# Side-chain swaps in a minibinder against a bacterial HepT-like domain-containing protein

Target, a HepT-like domain-containing protein: MRKVEPAALRELAADIETELARLHRLEQEIAEVQGAIAANSKQAHLFYENLALKLHNFYTGCEKILRLVAVELNGGLPAGADWHKRLLERMGQAREGRPAVLKPSTMKDLREFLGFRHIVRNLYGFELEAQRVAALVERYPLVWDAVRRDVEGFVGWLRSLATELSS

Starting binder: SKADGVRAIGVSYAEALAEFLESELEDVDDEQDPEATPEQREERKEAIRQEYAGLFADMARRHAEAVAEMEEEDAQ

The predicted pose of the binder on its target:
Amino acid sequence: MRKVEPAALRELAADIETELARLHRLEQEIAEVQGAIAANSKQAHLFYENLALKLHNFYTGCEKILRLVAVELNGGLPAGADWHKRLLERMGQAREGRPAVLKPSTMKDLREFLGFRHIVRNLYGFELEAQRVAALVERYPLVWDAVRRDVEGFVGWLRSLATELSS
Amino acid sequence: SKADGVRAIGVSYAEALAEFLESELEDVDDEQDPEATPEQREERKEAIRQEYAGLFADMARRHAEAVAEMEEEDAQ
Repeated sequence: MRKVEPAALRELAADIETELARLHRLEQEIAEVQGAIAANSKQAHLFYENLALKLHNFYTGCEKILRLVAVELNGGLPAGADWHKRLLERMGQAREGRPAVLKPSTMKDLREFLGFRHIVRNLYGFELEAQRVAALVERYPLVWDAVRRDVEGFVGWLRSLATELSS
Repeated sequence: SKADGVRAIGVSYAEALAEFLESELEDVDDEQDPEATPEQREERKEAIRQEYAGLFADMARRHAEAVAEMEEEDAQ
């Protein structure tokens, strides 16, 4: 593992927790939109567009956490055009002295959201399918729960290491 | 009310679209063509911003229509 000062580990943990708090707010927003769909079927397509954007932002929020870890502990982001996929794969593995950030199952679940990223971009090219969005929203609570638990575990590891190095 | 709820959803839609736009702009800088000049990157970003200006306007119009519909239902 790269040499890291205890203060830098605590800053990384705090930054990750800030992003987790944003993801918790996003969970609430997704629930609000789902409620609006139930209450107003005439405008359902508009609300499915909203959900599609939020599902993309869920992925990019998760990815931001992984980018923070890579920059601080692994020397930077992967190179190349497929760096999003490579970053995600790296975080499912122990690497350079840090444990895996995500369990392999969580990493695989998030990859489905990564693939959806390009589909959302094409929604503004005129072809939104509410069924695709609804299917992904159906999986979202389990994937968010898995990410939250894995990342909270990693934050615990960061703080334990910082304490150990401070003594 | 239902109309108040739809207004709040419109705000969160706008925020989500802004975050999505930022992701699109970051992708121009992060991945793409190491041979692209800074001028070419800015030209691509400006095209993206102009596309999104149209999307923001469309979103605002469609949400205003949804709010008006819910106001009629609330008034029934």

All structures and outcomes here were computed from models of the binding interface, and none was measured.

## Helix 2 along target residues 42 to 49

The first mutant, E69A in the binder's helix 2, was predicted to bind about as tightly as the starting design, which remained the reference. E69 had formed a salt bridge with target K42 and a hydrogen bond with target Q43. Alanine kept neither, suggesting that these polar contacts contributed little.

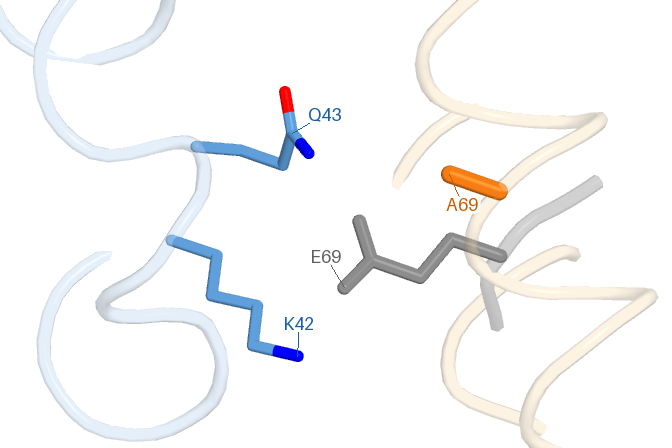
E69A beside target K42 and Q43, with the old side chain in gray, the new one in orange and target residues in blue. The close-ups each come from a single predicted structure, whose polar contacts are dashed; a bond that most other predictions lack is treated as absent in the text.

R62K, on the same helix, left the expected binding essentially unchanged and was not kept. Lysine still rested against target L46 but lost arginine's salt bridge to target E49, so that pairing also appeared dispensable.

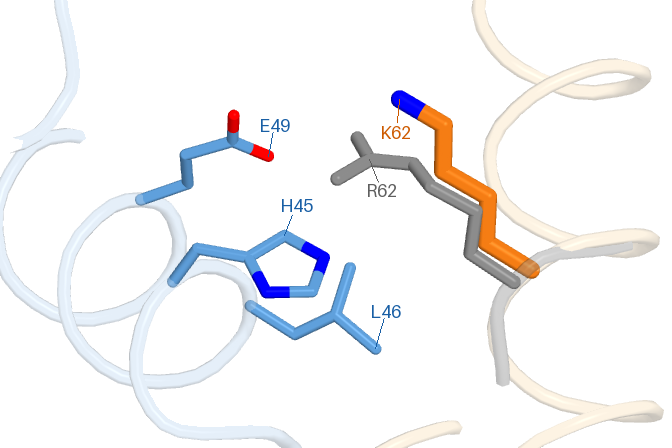
R62K with target H45, L46 and E49.

Reversing a charge with E69R made no real difference to predicted binding, and the reference stayed. Arginine retained the hydrogen bond to target Q43 and gave up the salt bridge to K42, while other contacts shifted along both binder helices. Position 69 thus accepted a negative, neutral or positive side chain.

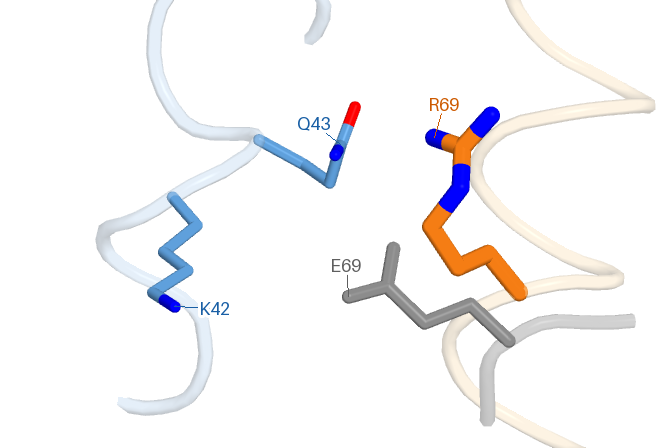
E69R near target K42 and Q43.

## Helix 1 and the surface around target L53 and R121

The mutant combining V6S and E24D, both in helix 1, was expected to be a weaker binder and was dropped. V6 had only grazed target N40 and F47, and serine found no lasting partner. The shorter D24 preserved both the packing and the salt bridge with target R121. Elsewhere, binder H63 lost contact with target L46, and binder D30 reached target L77. These changes did not clearly explain the loss or assign it to either swap.

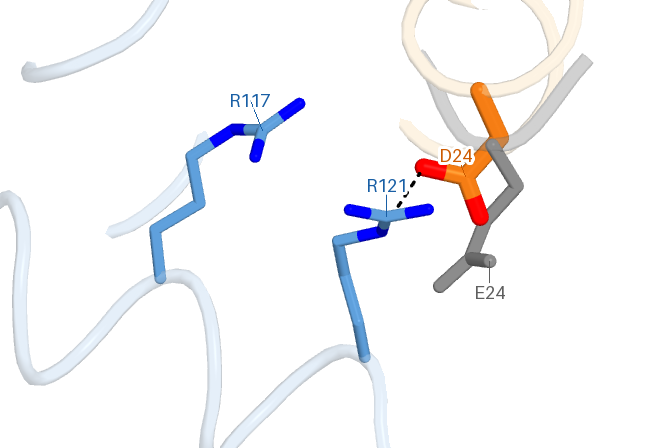
E24D with target R117 and R121.

With F20V, in helix 1, the design was predicted to bind far more tightly, and it became the reference. Phenylalanine had lain against target L53, H56, V120 and R121. Valine touched only L53 and H56, while binder I9 gained contact with target A36.

The ring may have been too bulky for this spot, with a compact hydrophobic side chain letting the helix settle better. That was an inference, since the contacts alone did not account for so large a gain.

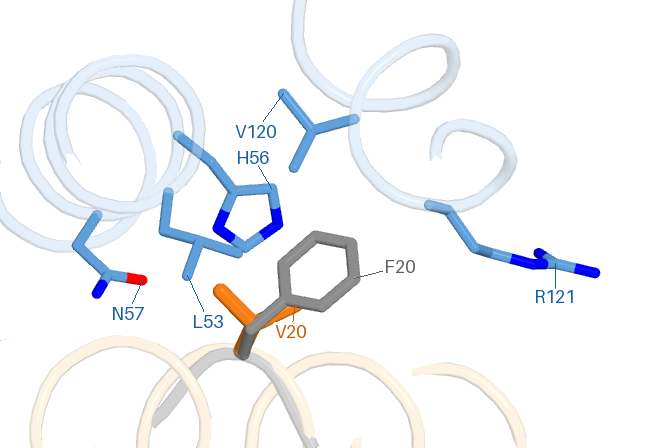
F20V among target L53, H56, N57, V120 and R121.

One turn away, A16L gave a mutant predicted to bind more weakly, so alanine stayed. A16 had touched target L53 and made a backbone hydrogen bond with target N57. Leucine lay against L53 and K54, but the N57 bond disappeared, as did the hydrogen bonds between binder S12 and target K54. The larger nonpolar group probably disturbed this polar network.

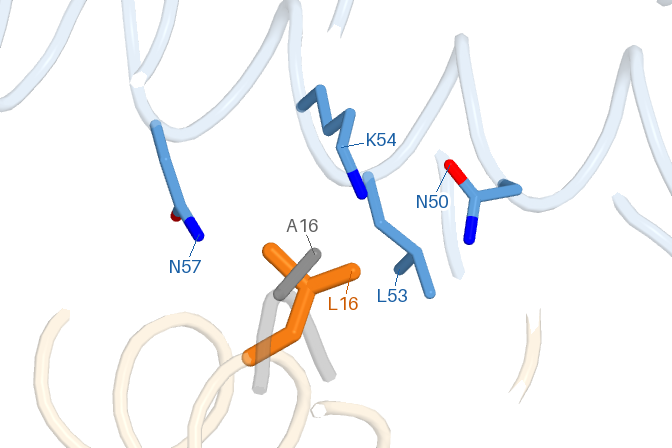
A16L with target N50, L53, K54 and N57.

## Contacts spread across both helices

E24Q in helix 1 and R62N in helix 2 together produced what was expected to be a weaker binder, and neither was carried forward. Q24 still touched target R121 but could not form a salt bridge, although binder S23 gained a hydrogen bond to that arginine. N62 lost the salt bridge to target E49 and scarcely reached target L46, which also lost its contact with binder H63.

Because R62K had shed the E49 pairing without penalty, poorer coverage of L46 or the missing charge at binder position 24 seemed likelier causes. This mutant could not separate them.

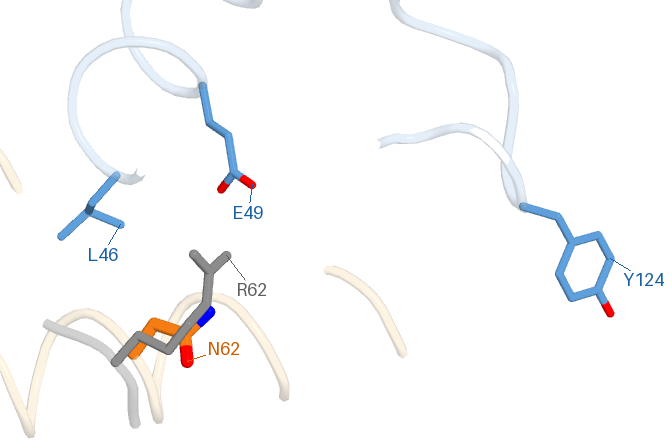
R62N with target L46, E49 and Y124.

The helix 2 pair E51R and M70A was predicted to bind more tightly, and both swaps joined F20V in the reference. E51 had lacked a stable partner, whereas arginine brushed target R121 and Y124. Position 70 only skimmed target Q43, before and after. Binder S23 gained a hydrogen bond to R121 as binder E24 lost its salt bridge there. The contacts offered no clear explanation, and neither swap could be credited alone.

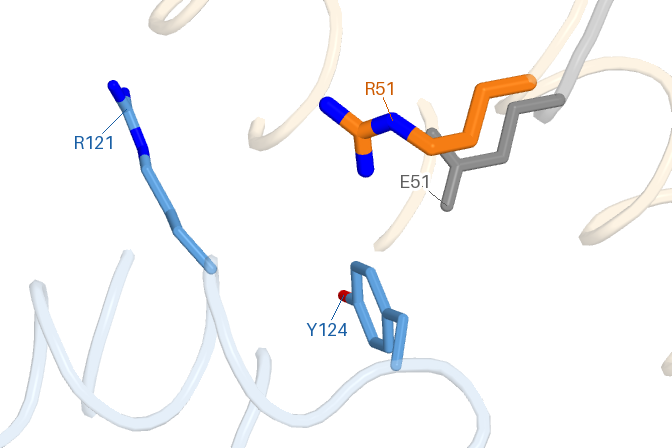
E51R near target R121 and Y124.

A16N in helix 1 with E73Y in helix 2 came out level with the reference in predicted binding and was set aside. N16 kept the backbone hydrogen bond with target N57, added hydrogen bonds to target E29 and N57, and leaned on K54 in place of L53. Y73 lost glutamate's salt bridge to target K42. Asparagine seemed to suit the polar surroundings better than leucine had, though opposing effects of the two swaps could have cancelled.

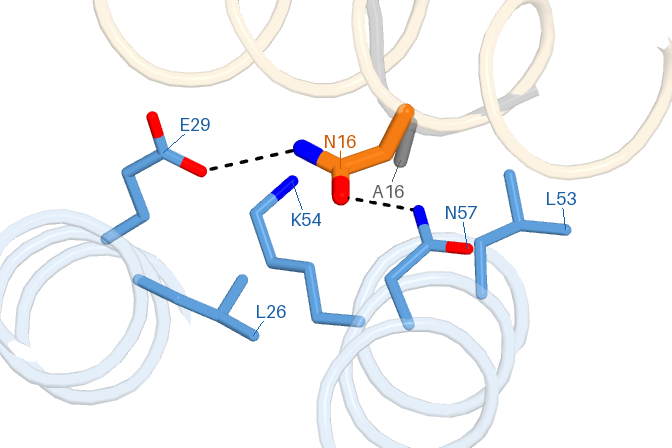
A16N among target L26, E29, L53, K54 and N57.

## The outer stretches of helix 1 and the adjoining loop

S12W was expected to make a weaker binder, and serine was retained. S12 had hydrogen-bonded to target K54, including through the backbone. Tryptophan exchanged those bonds for contact with target E29 and E32. A large aromatic ring against acidic side chains was probably poor compensation, and the loss of the K54 bonds echoed A16L.

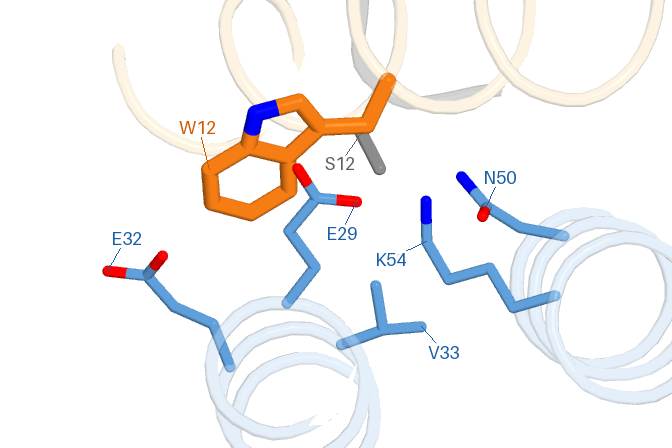
S12W with target E29, E32, V33, N50 and K54.

At the far end of helix 1, D30Y had no appreciable effect on predicted binding and was not adopted. Aspartate had formed a salt bridge with target R67 and touched target W83. Tyrosine hydrogen-bonded to R67 and lay against R67, L77 and W83, so broader packing may have offset the lost charge pair.

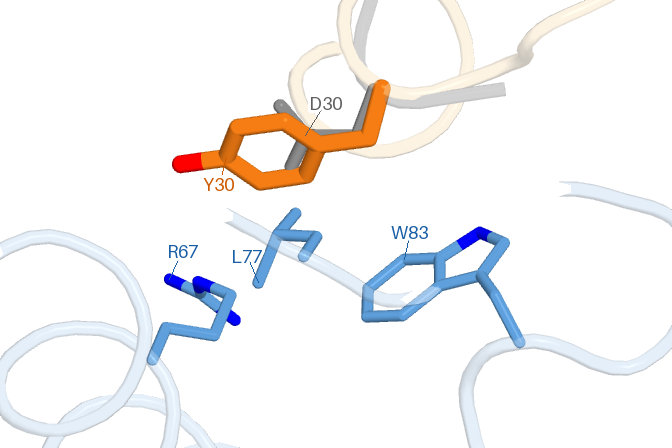
D30Y beside target R67, L77 and W83.

The I9N mutant was expected to be a stronger binder and replaced the reference. Isoleucine had sat against target V33, A36 and F47, with a backbone hydrogen bond to N50. Asparagine left V33 and A36, nestled against F47 and N50, and hydrogen-bonded to N50 and the backbone of target L46.

Nearby, binder S12 gained a hydrogen bond to target N50, binder K2 a backbone hydrogen bond to target N40, and binder V6 a contact with target Q43. Binder E69 and E73 lost interactions with target K42. The amide, which can both donate and accept hydrogen bonds, apparently satisfied polar groups beside a hydrophobic patch that isoleucine's side chain could not.

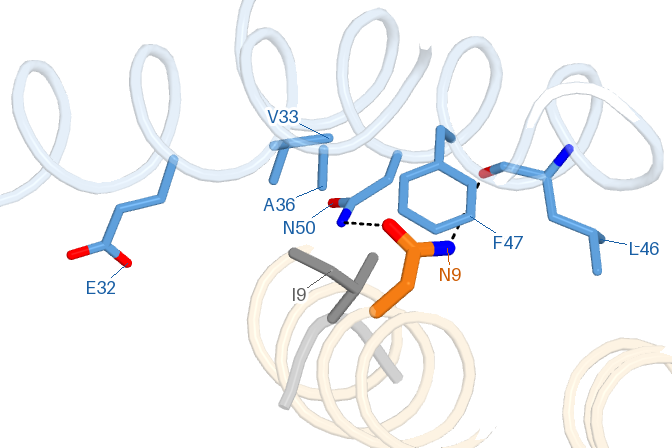
I9N among target E32, V33, A36, L46, F47 and N50.

Pairing D30L with the helix 2 swap H63S left predicted binding about where it was, and the reference stood. Leucine lost the salt bridge to target R67 and the contact with L77, but lay against R67 and W83. Serine made only glancing contact with target L46, where histidine had rested. As with D30Y, position 30 did not seem to need its charge.

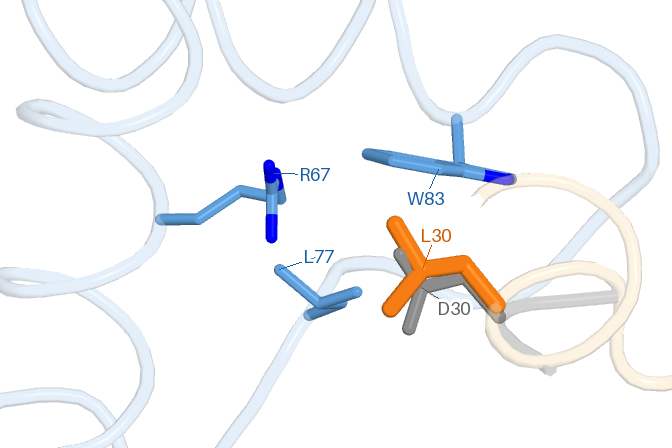
D30L with target R67, L77 and W83.

Q32F, in the loop after helix 1, was predicted to bind neither more tightly nor more weakly and was not kept. Glutamine had lightly brushed target L77 and P78, and phenylalanine made no persistent contact, although binder R51 settled against target Y124. The ring apparently found nothing to bury itself against.

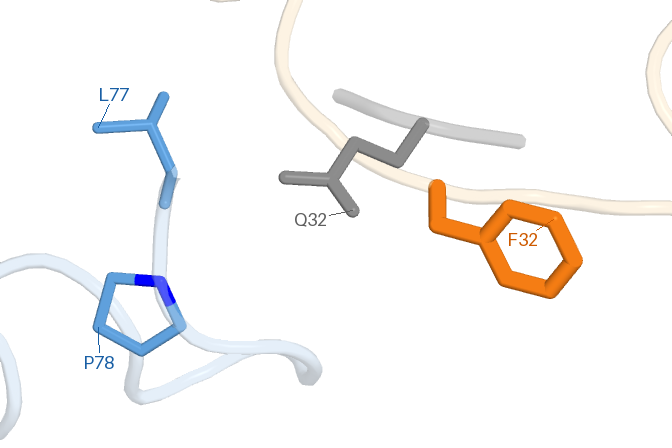
Q32F near target L77 and P78.

Near the start of helix 1, G5E gave a binder of much the same expected strength, and glycine stayed. G5 had been at the edge of contact with target N40 and F47. Glutamate hydrogen-bonded to N40 while binder K2 lost its backbone bond to that residue, possibly an even trade. New contacts from binder V6 to target F47 and from binder E73 to target K42 brought no evident benefit.

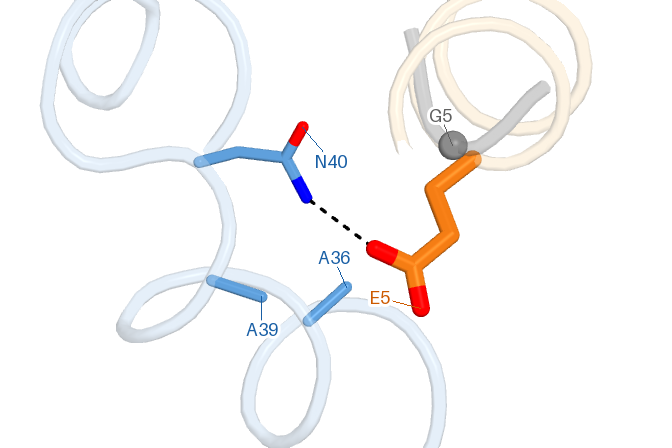
G5E with target A36, A39 and N40.

## The whole interface

The best design carried I9N, F20V, E51R and M70A. It was predicted to bind far more tightly than the start, and its interface was modelled with confidence.

Final binder: SKADGVRANGVSYAEALAEVLESELEDVDDEQDPEATPEQREERKEAIRQRYAGLFADMARRHAEAVAEAEEEDAQ

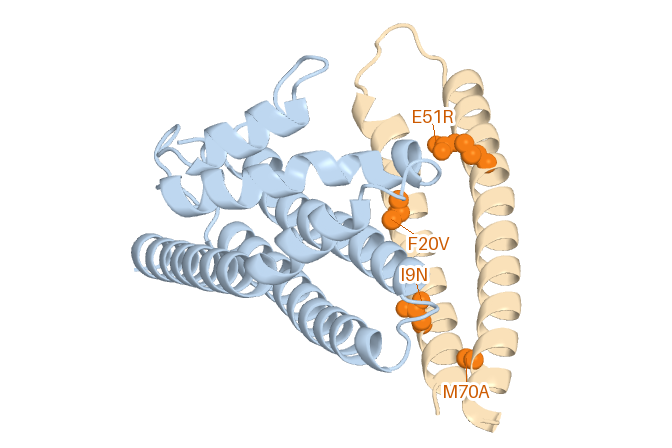
The final complex, with the target in pale blue, the binder in pale orange and the side chains that differ from the start as orange spheres.

The predictions favored a binder whose helix 1 presented compact side chains to the target surface from F47 to N57. Valine in place of phenylalanine at binder position 20, against target L53 and H56, gave the largest gain. Asparagine at 9 and serine at 12 supplied hydrogen bonds around target N50 and K54, and alanine at 16 appeared to leave room for them. Binder Y13, L17 and E19 completed this face, and D27 paired with target R117, but these were never varied.

On helix 2, the predictions favored R51 and A70 as a pair and accepted arginine or lysine at 62, either being long enough to reach target L46. Binder positions 5, 30, 32 and 69 tolerated the swaps tried, and several salt bridges could be lost at no predicted cost.

The models argued against phenylalanine at binder position 20, leucine at 16 and tryptophan at 12, and against the pairs V6S with E24D and E24Q with R62N. Overall, they favored a close fit and well-placed hydrogen bonds along helix 1 over added hydrophobic bulk.